Client: The target is a YozE SAM-like domain-containing protein from Bacillaceae: MKLNRSGKTSKEFFVSYLKLVMNTQKCSLEVAKEITFDRIFEGQPHCFGKEVYDNFLSAYEEMKESD

The starting binder is an antibody Fv: VH: QVQLVQSGAEVKKPGSSVKVSCKASGGSFTYDVISWVRQAPGQGLEWMGWIIPGDGLANYAQKFQGRVIITADESSNTAYMELNSLKSEDTAVYYCAKYELRPSSGRGRSLTIISDIWGQGTMVTVSS VL: DIVLTQTPLSLPVSLGDQASISCRSSQSLLSSYGSTYLHWYLQKPGQSPKLLIYKVSNRASGVPDRFSGSGSGTDFTLKISRVEAEDLGVYFCSQETGAFTETFGAGTKLELK

Backbone model:
Amino acid sequence: MKLNRSGKTSKEFFVSYLKLVMNTQKCSLEVAKEITFDRIFEGQPHCFGKEVYDNFLSAYEEMKESD
Amino acid sequence: QVQLVQSGAEVKKPGSSVKVSCKASGGSFTYDVISWVRQAPGQGLEWMGWIIPGDGLANYAQKFQGRVIITADESSNTAYMELNSLKSEDTAVYYCAKYELRPSSGRGRSLTIISDIWGQGTMVTVSS
Amino acid sequence: DIVLTQTPLSLPVSLGDQASISCRSSQSLLSSYGSTYLHWYLQKPGQSPKLLIYKVSNRASGVPDRFSGSGSGTDFTLKISRVEAEDLGVYFCSQETGAFTETFGAGTKLELK
């Protein structure tokens, strides 16, 4: 699997993607996090490097705090 | 049913810019994904990028990074694709499409992203 | 980059024939969870593309059962059991394995002999 990591998988991107998943799938943030992790990372947190995964976790934490 | 209606054909000179619009009707597209794909005459399809209109965040194909700007206006349900520094090889039909996210079964939970609804296309001709 | 290679590029048929179109990926599209994000589109003359098959073998809404998709890993096939006039056009395979980018095959033109 190939993924363009340069600047395109920002924290802001993951915030938007998590919202998209929650709204289209009518699910909680926790379920959206699981769906996103499964789809993008497929159980391998660092498959696109640590920075991309850290951006994903930061997006989740930002949305969790906004609850 | 949601429909995507694009702006009309354009004739441009090399070095100029073009901005194609894509208006959604029959519902809000705030939490949709709008992609842009082009097709040069007699050629295959080429993905350019996508946007999630509600947050205004776009993703671009590497080939177009720095030349393409994809934006959206929620108040008018319209997405835009602007391509700068036009060259003759940019002559193509430009399509917008709305992604549909479908859940899939199996190990783990995942989503399939498909281009379900397409605009009618906008011909952009770049000639001197 | 994942490259999709379609064969043949042109497929002349008679109405009623069975047709078979191949799509080969430069790398495996099998995910660790077993999903394969390989899709098929039909573009009829003068029209925008229309989804036919998603995730290898799932027919889109309104697509007749004479269309079937199969394959795994790097090799995928679209079959039409009995070609009808409305099936003529260009068929594209596509993949969105990374979820951030999409690539397309060059297309296969299904046309009358």

Where do they meet?

Consultant: On a mostly helical surface. The target offers hydrophobic side chains, including Phe13, Leu20, Ile35 and Ile40, alongside charged Asp38, Arg39 and Glu42. All structures and binding outcomes here come from a prediction model, not from measurement. Numbering runs sequentially along each chain, rather than by an antibody scheme. Each design is compared with the incumbent, the best so far.

Client: What does heavy-chain L101F, in CDR-H3, do?

Consultant: Predicted affinity increases, and this design becomes the incumbent. Both leucine and phenylalanine rest against target Leu20, so the broader ring may simply cover it better. Elsewhere, contacts with target Lys8 appear, while heavy-chain Asp55 loses its salt bridge to target Lys19.

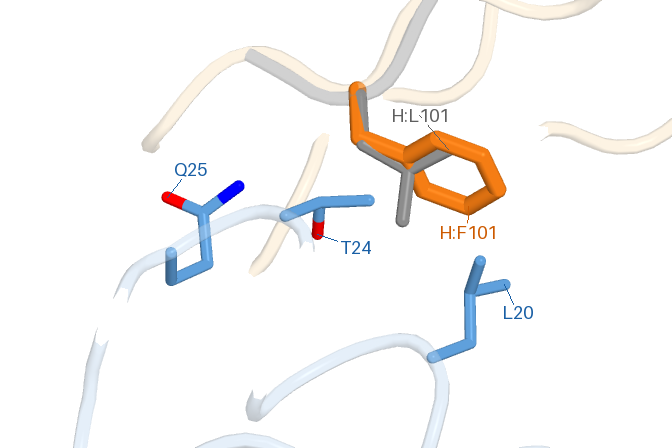
Heavy-chain L101F with target Leu20, Thr24 and Gln25; close-ups show the old side chain in gray, the new in orange and target residues in blue. Throughout, dashed lines are the polar contacts of just the one model drawn; the text counts only contacts that most of the models share.

Client: And light-chain A99L, in CDR-L3?

Consultant: The modelled interface improves greatly, so this swap is carried forward too. Alanine lay against target Arg39, whereas leucine reaches Phe13 and Ile40, probably better partners for a hydrocarbon side chain. Light-chain Glu96 and Thr97 give up backbone hydrogen bonds to target Arg39, but new ones link light-chain Gly98 to target Tyr17 and heavy-chain Phe101 to target Gln25.

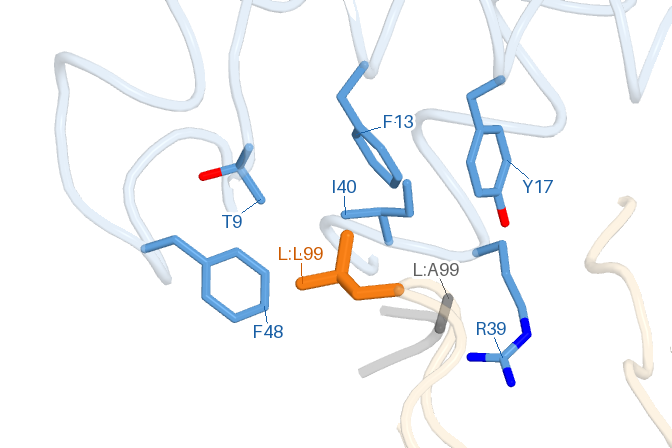
Light-chain A99L with target Phe13, Tyr17, Arg39 and Ile40.

Client: With both in place, what about heavy-chain Y31N, in CDR-H1?

Consultant: It is predicted to be strongly deleterious. Asparagine keeps tyrosine's contact with target Asn23 and adds a hydrogen bond, but the light chain loses its Gly98 bond and Phe100's contact with target Leu20. A small amide apparently cannot replace the ring's broad surface.

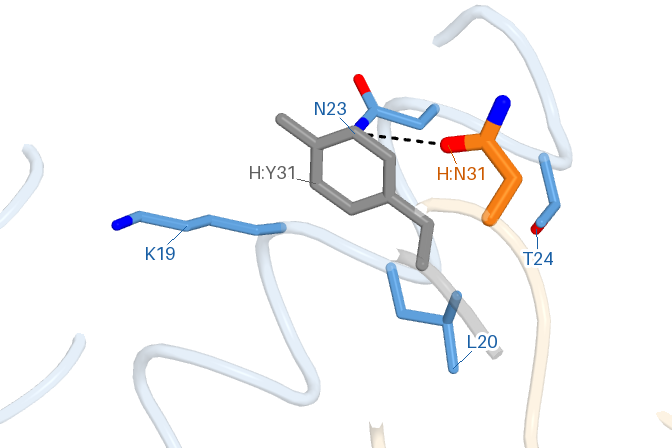
Heavy-chain Y31N with target Leu20, Asn23 and Thr24.

Client: How does light-chain S31T, in CDR-L1, fare?

Consultant: Predicted affinity decreases. Serine only grazes target Glu42; threonine makes fuller contact, and the binder repositions. There may be little room for the extra methyl group.

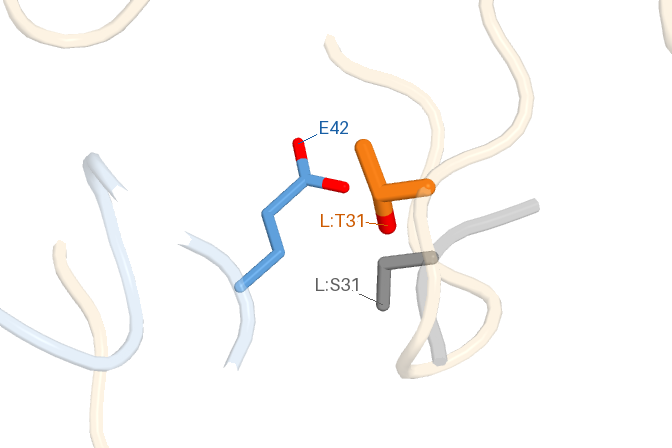
Light-chain S31T with target Glu42.

Client: What happens with light-chain G98K, in CDR-L3?

Consultant: The modelled interface deteriorates sharply. Glycine's backbone hydrogen bond to target Tyr17 disappears, and lysine merely brushes target Phe48. The earlier backbone bonds to target Arg39 return, suggesting that the loop reverts to a less favorable arrangement.

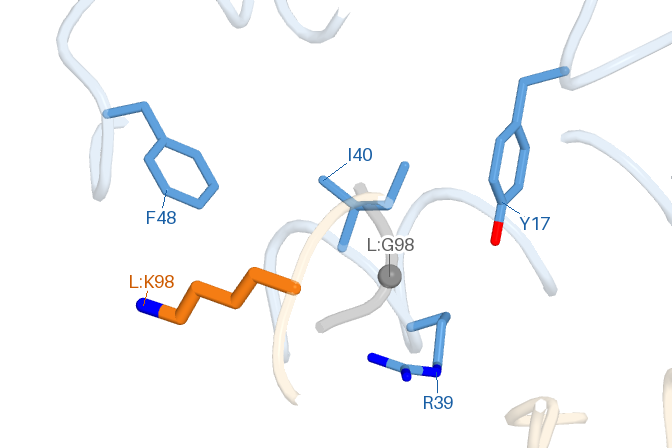
Light-chain G98K with target Tyr17, Arg39, Ile40 and Phe48.

Client: And light-chain G98P?

Consultant: That is predicted to be deleterious, though less so than lysine. Proline nestles against target Arg39 and Ile40, but the Tyr17 bond is again missing. Since both replacements lose it, glycine's small size and backbone freedom may be what permit it.

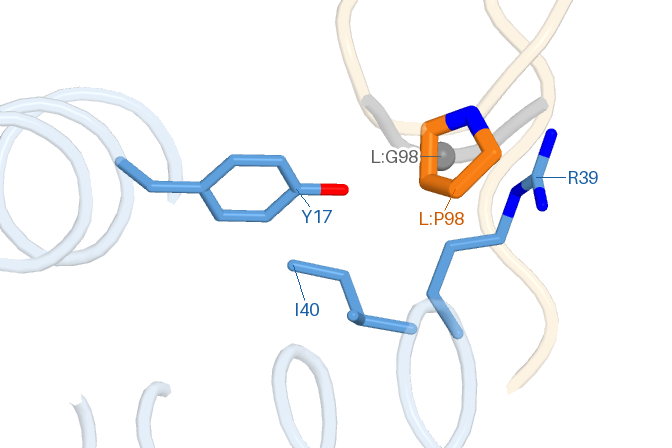
Light-chain G98P with target Tyr17, Arg39 and Ile40.

Client: What of heavy-chain I52D, in CDR-H2?

Consultant: Predicted affinity decreases steeply. Isoleucine's contact with target Leu20 is traded for a hydrogen bond to target Ser16. The binder moves, losing its bonds to target Tyr17 and Gln25 and its salt bridge to Glu34. Placing a charge beside this hydrophobic patch is probably costly.

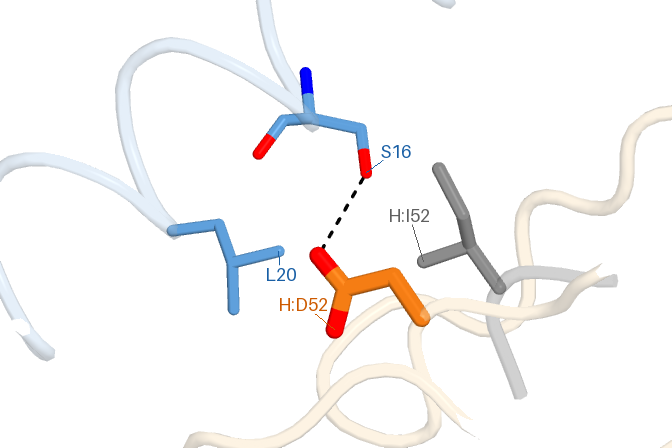
Heavy-chain I52D with target Ser16 and Leu20.

Client: How about heavy-chain L57T, in the same loop?

Consultant: The modelled interface deteriorates markedly. Like leucine, threonine touches target Phe13, but the binder settles differently and loses the backbone bonds to target Tyr17 and Gln25. The shorter, more polar side chain may cover that ring poorly.

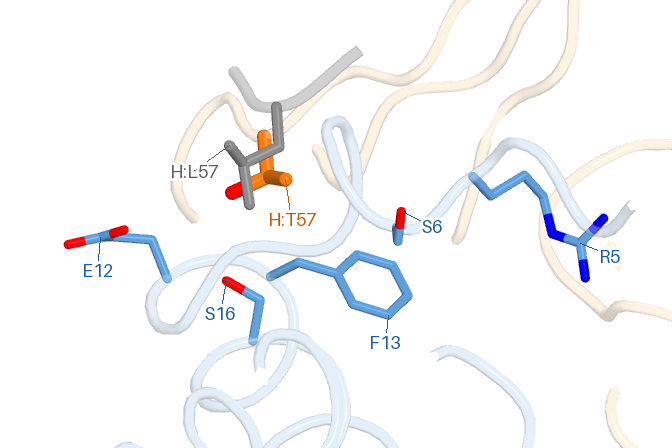
Heavy-chain L57T with target Glu12, Phe13 and Ser16.

Client: What does heavy-chain L111I do in CDR-H3?

Consultant: It is predicted to be neutral, so the incumbent stays. Despite some repositioning, isoleucine retains leucine's contacts with target Gln25 and Ile35 and the backbone hydrogen bond to Arg39, against which it now also rests. Either isomer seems to fit.

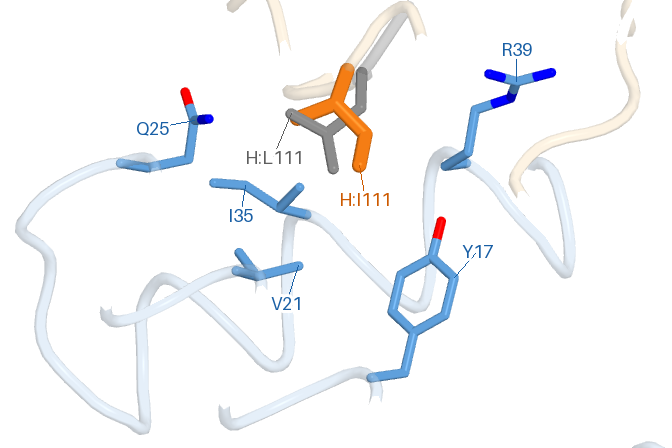
Heavy-chain L111I with target Gln25, Ile35 and Arg39.

Client: And heavy-chain N59H, in CDR-H2?

Consultant: A large decrease in predicted affinity follows. Asparagine sits against target Gly7, while histidine finds no lasting partner. The binder is displaced and loses its bond to target Gln25. Perhaps the ring is too bulky so near the target's backbone.

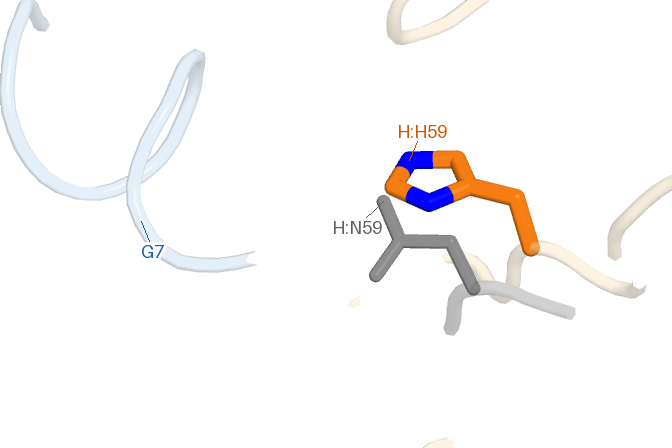
Heavy-chain N59H with target Gly7.

Client: What about light-chain Y33F, in CDR-L1?

Consultant: Predicted affinity is essentially unchanged, and tyrosine stays. Removing the hydroxyl ends a hydrogen bond to target Asp38, but the ring still lies against Asp38 and Glu42. Heavy-chain Arg109 also loses its salt bridge to target Glu34, so neither polar link appears essential.

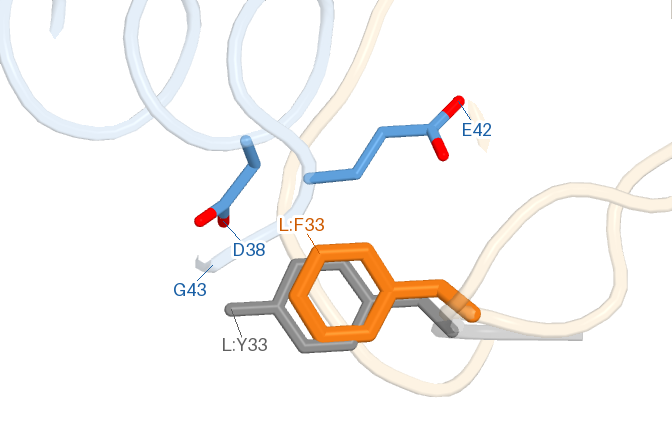
Light-chain Y33F with target Asp38, Glu42 and Gly43.

Client: And light-chain S32F, next door?

Consultant: The modelled interface holds about level, so the swap is not kept. Serine hydrogen-bonds to the backbone of target Glu42; phenylalanine bonds to that residue through its own backbone and leans against it. This position seems to have room for bulk without rewarding it.

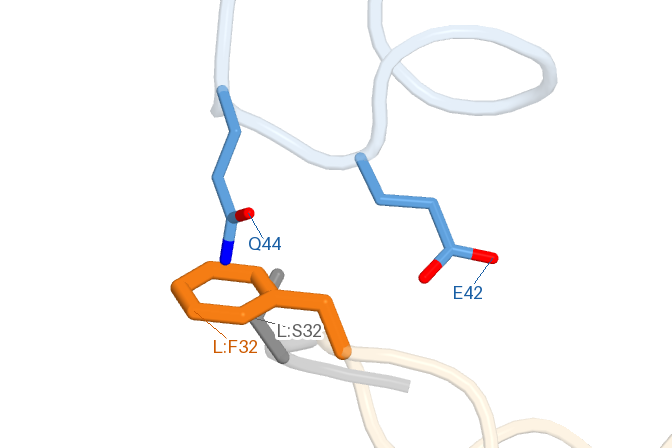
Light-chain S32F with target Glu42 and Gln44.

Client: What happens with light-chain S31K?

Consultant: The swap is predicted to be highly deleterious. Lysine reaches target Glu42, which serine hardly met, but brings its positive charge near target Arg39. The binder shifts, and light-chain Leu99 leaves target Phe13, while hydrogen bonds to Tyr17 and Asp38 break. Repulsion probably compounds the crowding suggested by threonine.

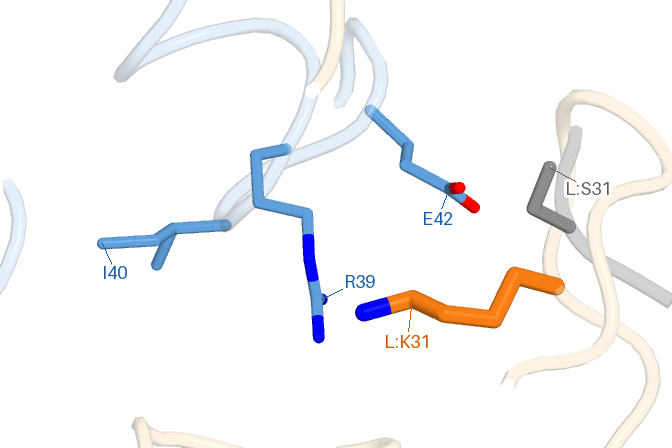
Light-chain S31K with target Arg39, Ile40 and Glu42.

Client: How does heavy-chain L57E fare?

Consultant: Predicted affinity decreases substantially. Leucine's contact with target Phe13 is gone, and glutamate only skims target Ser16. As with threonine, a polar side chain seems a poor partner for the aromatic ring.

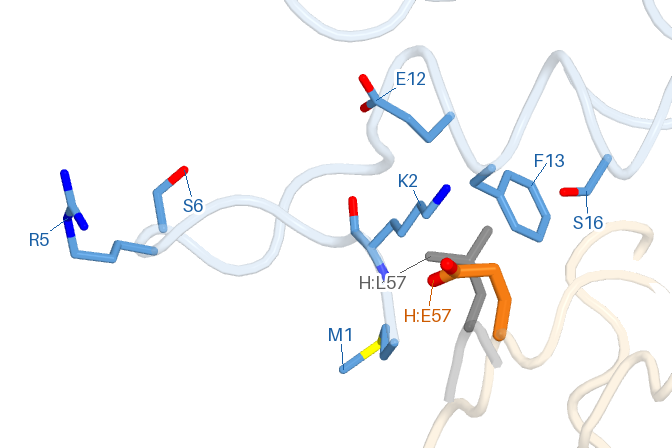
Heavy-chain L57E with target Glu12, Phe13 and Ser16.

Client: And heavy-chain L57F?

Consultant: The modelled interface deteriorates, though less than with threonine or glutamate. Phenylalanine meets target Arg5, Glu12 and Ser16 instead of Phe13. Hydrophobicity alone is therefore probably insufficient: leucine's size and shape seem to matter too.

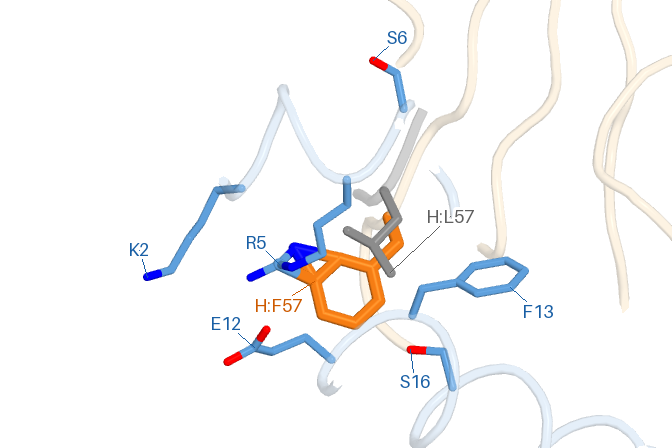
Heavy-chain L57F with target Arg5, Glu12, Phe13 and Ser16.

Client: What about heavy-chain A58T, beside it?

Consultant: This one is predicted to be neutral, leaving the incumbent in place. Alanine has only glancing contact with target Ser6 and Gly7, and threonine has no consistent contact, so little seems to be at stake.

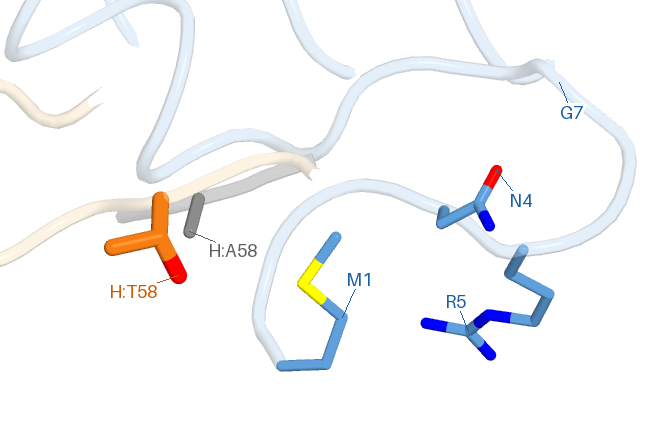
Heavy-chain A58T with target Asn4, Arg5 and Gly7.

Client: And heavy-chain G108D, in CDR-H3?

Consultant: There is no appreciable change in predicted affinity, and glycine stays. It scarcely reaches target Asp38, and aspartate engages nothing reliably. Heavy-chain Ser110 loses contact with target Arg39, apparently at little cost.

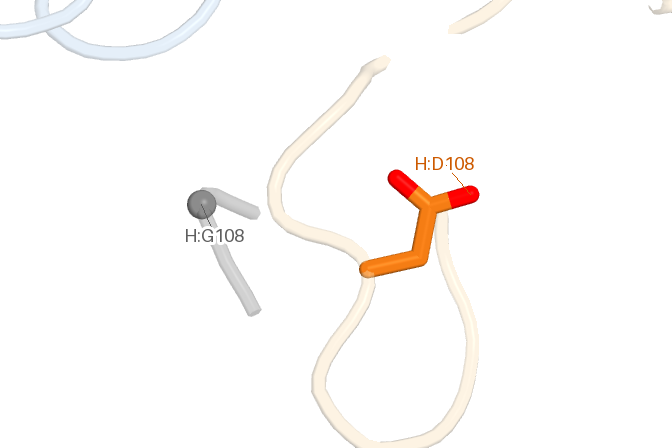
Heavy-chain G108D, with the old binder overlaid on the new pose and no target residue near enough to draw.

Client: Which design comes out best overall?

Consultant: The one combining heavy-chain L101F and light-chain A99L. Its predicted affinity is far above the starting design's, although confidence in the modelled interface is only moderate. Its sequence is: VH: QVQLVQSGAEVKKPGSSVKVSCKASGGSFTYDVISWVRQAPGQGLEWMGWIIPGDGLANYAQKFQGRVIITADESSNTAYMELNSLKSEDTAVYYCAKYEFRPSSGRGRSLTIISDIWGQGTMVTVSS VL: DIVLTQTPLSLPVSLGDQASISCRSSQSLLSSYGSTYLHWYLQKPGQSPKLLIYKVSNRASGVPDRFSGSGSGTDFTLKISRVEAEDLGVYFCSQETGLFTETFGAGTKLELK

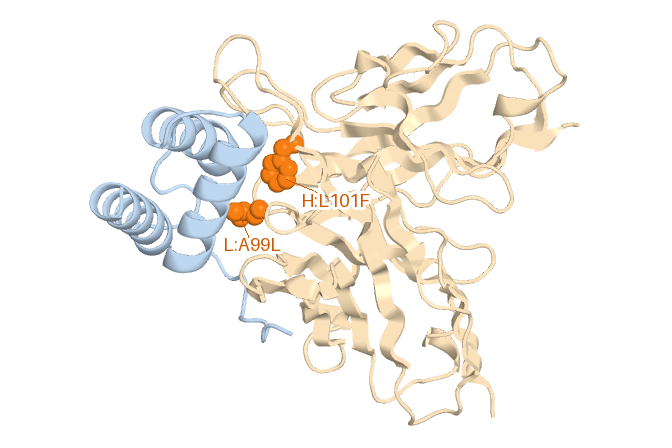
The whole final complex, with the target in pale blue, the binder in pale orange and side chains that differ from the start as orange spheres.

Client: So what does this target want from a binder?

Consultant: The predictions favor well-fitted hydrophobic cover for target Phe13, Leu20 and Ile40. That means leucine at light-chain 99 and heavy-chain 57, phenylalanine at heavy-chain 101 and isoleucine at heavy-chain 52. Heavy-chain Trp50 and light-chain Phe100 also cover this patch, though neither is varied here. Heavy-chain 111 accepts leucine or isoleucine against target Ile35.

Around that core, they favor tyrosine at heavy-chain 31, asparagine at heavy-chain 59, a small serine at light-chain 31 and glycine at light-chain 98, whose backbone bonds to target Tyr17. Either aromatic ring tried serves at light-chain 33, while light-chain 32 and heavy-chain 58 and 108 tolerate the swaps tried without gain.

They disfavor polar or charged replacements in the hydrophobic patch, positive charge near target Arg39 and extra bulk at light-chain 31 or 98 or heavy-chain 57 or 59. A new hydrogen bond is no guarantee of higher predicted affinity when it comes at the expense of a good nonpolar fit.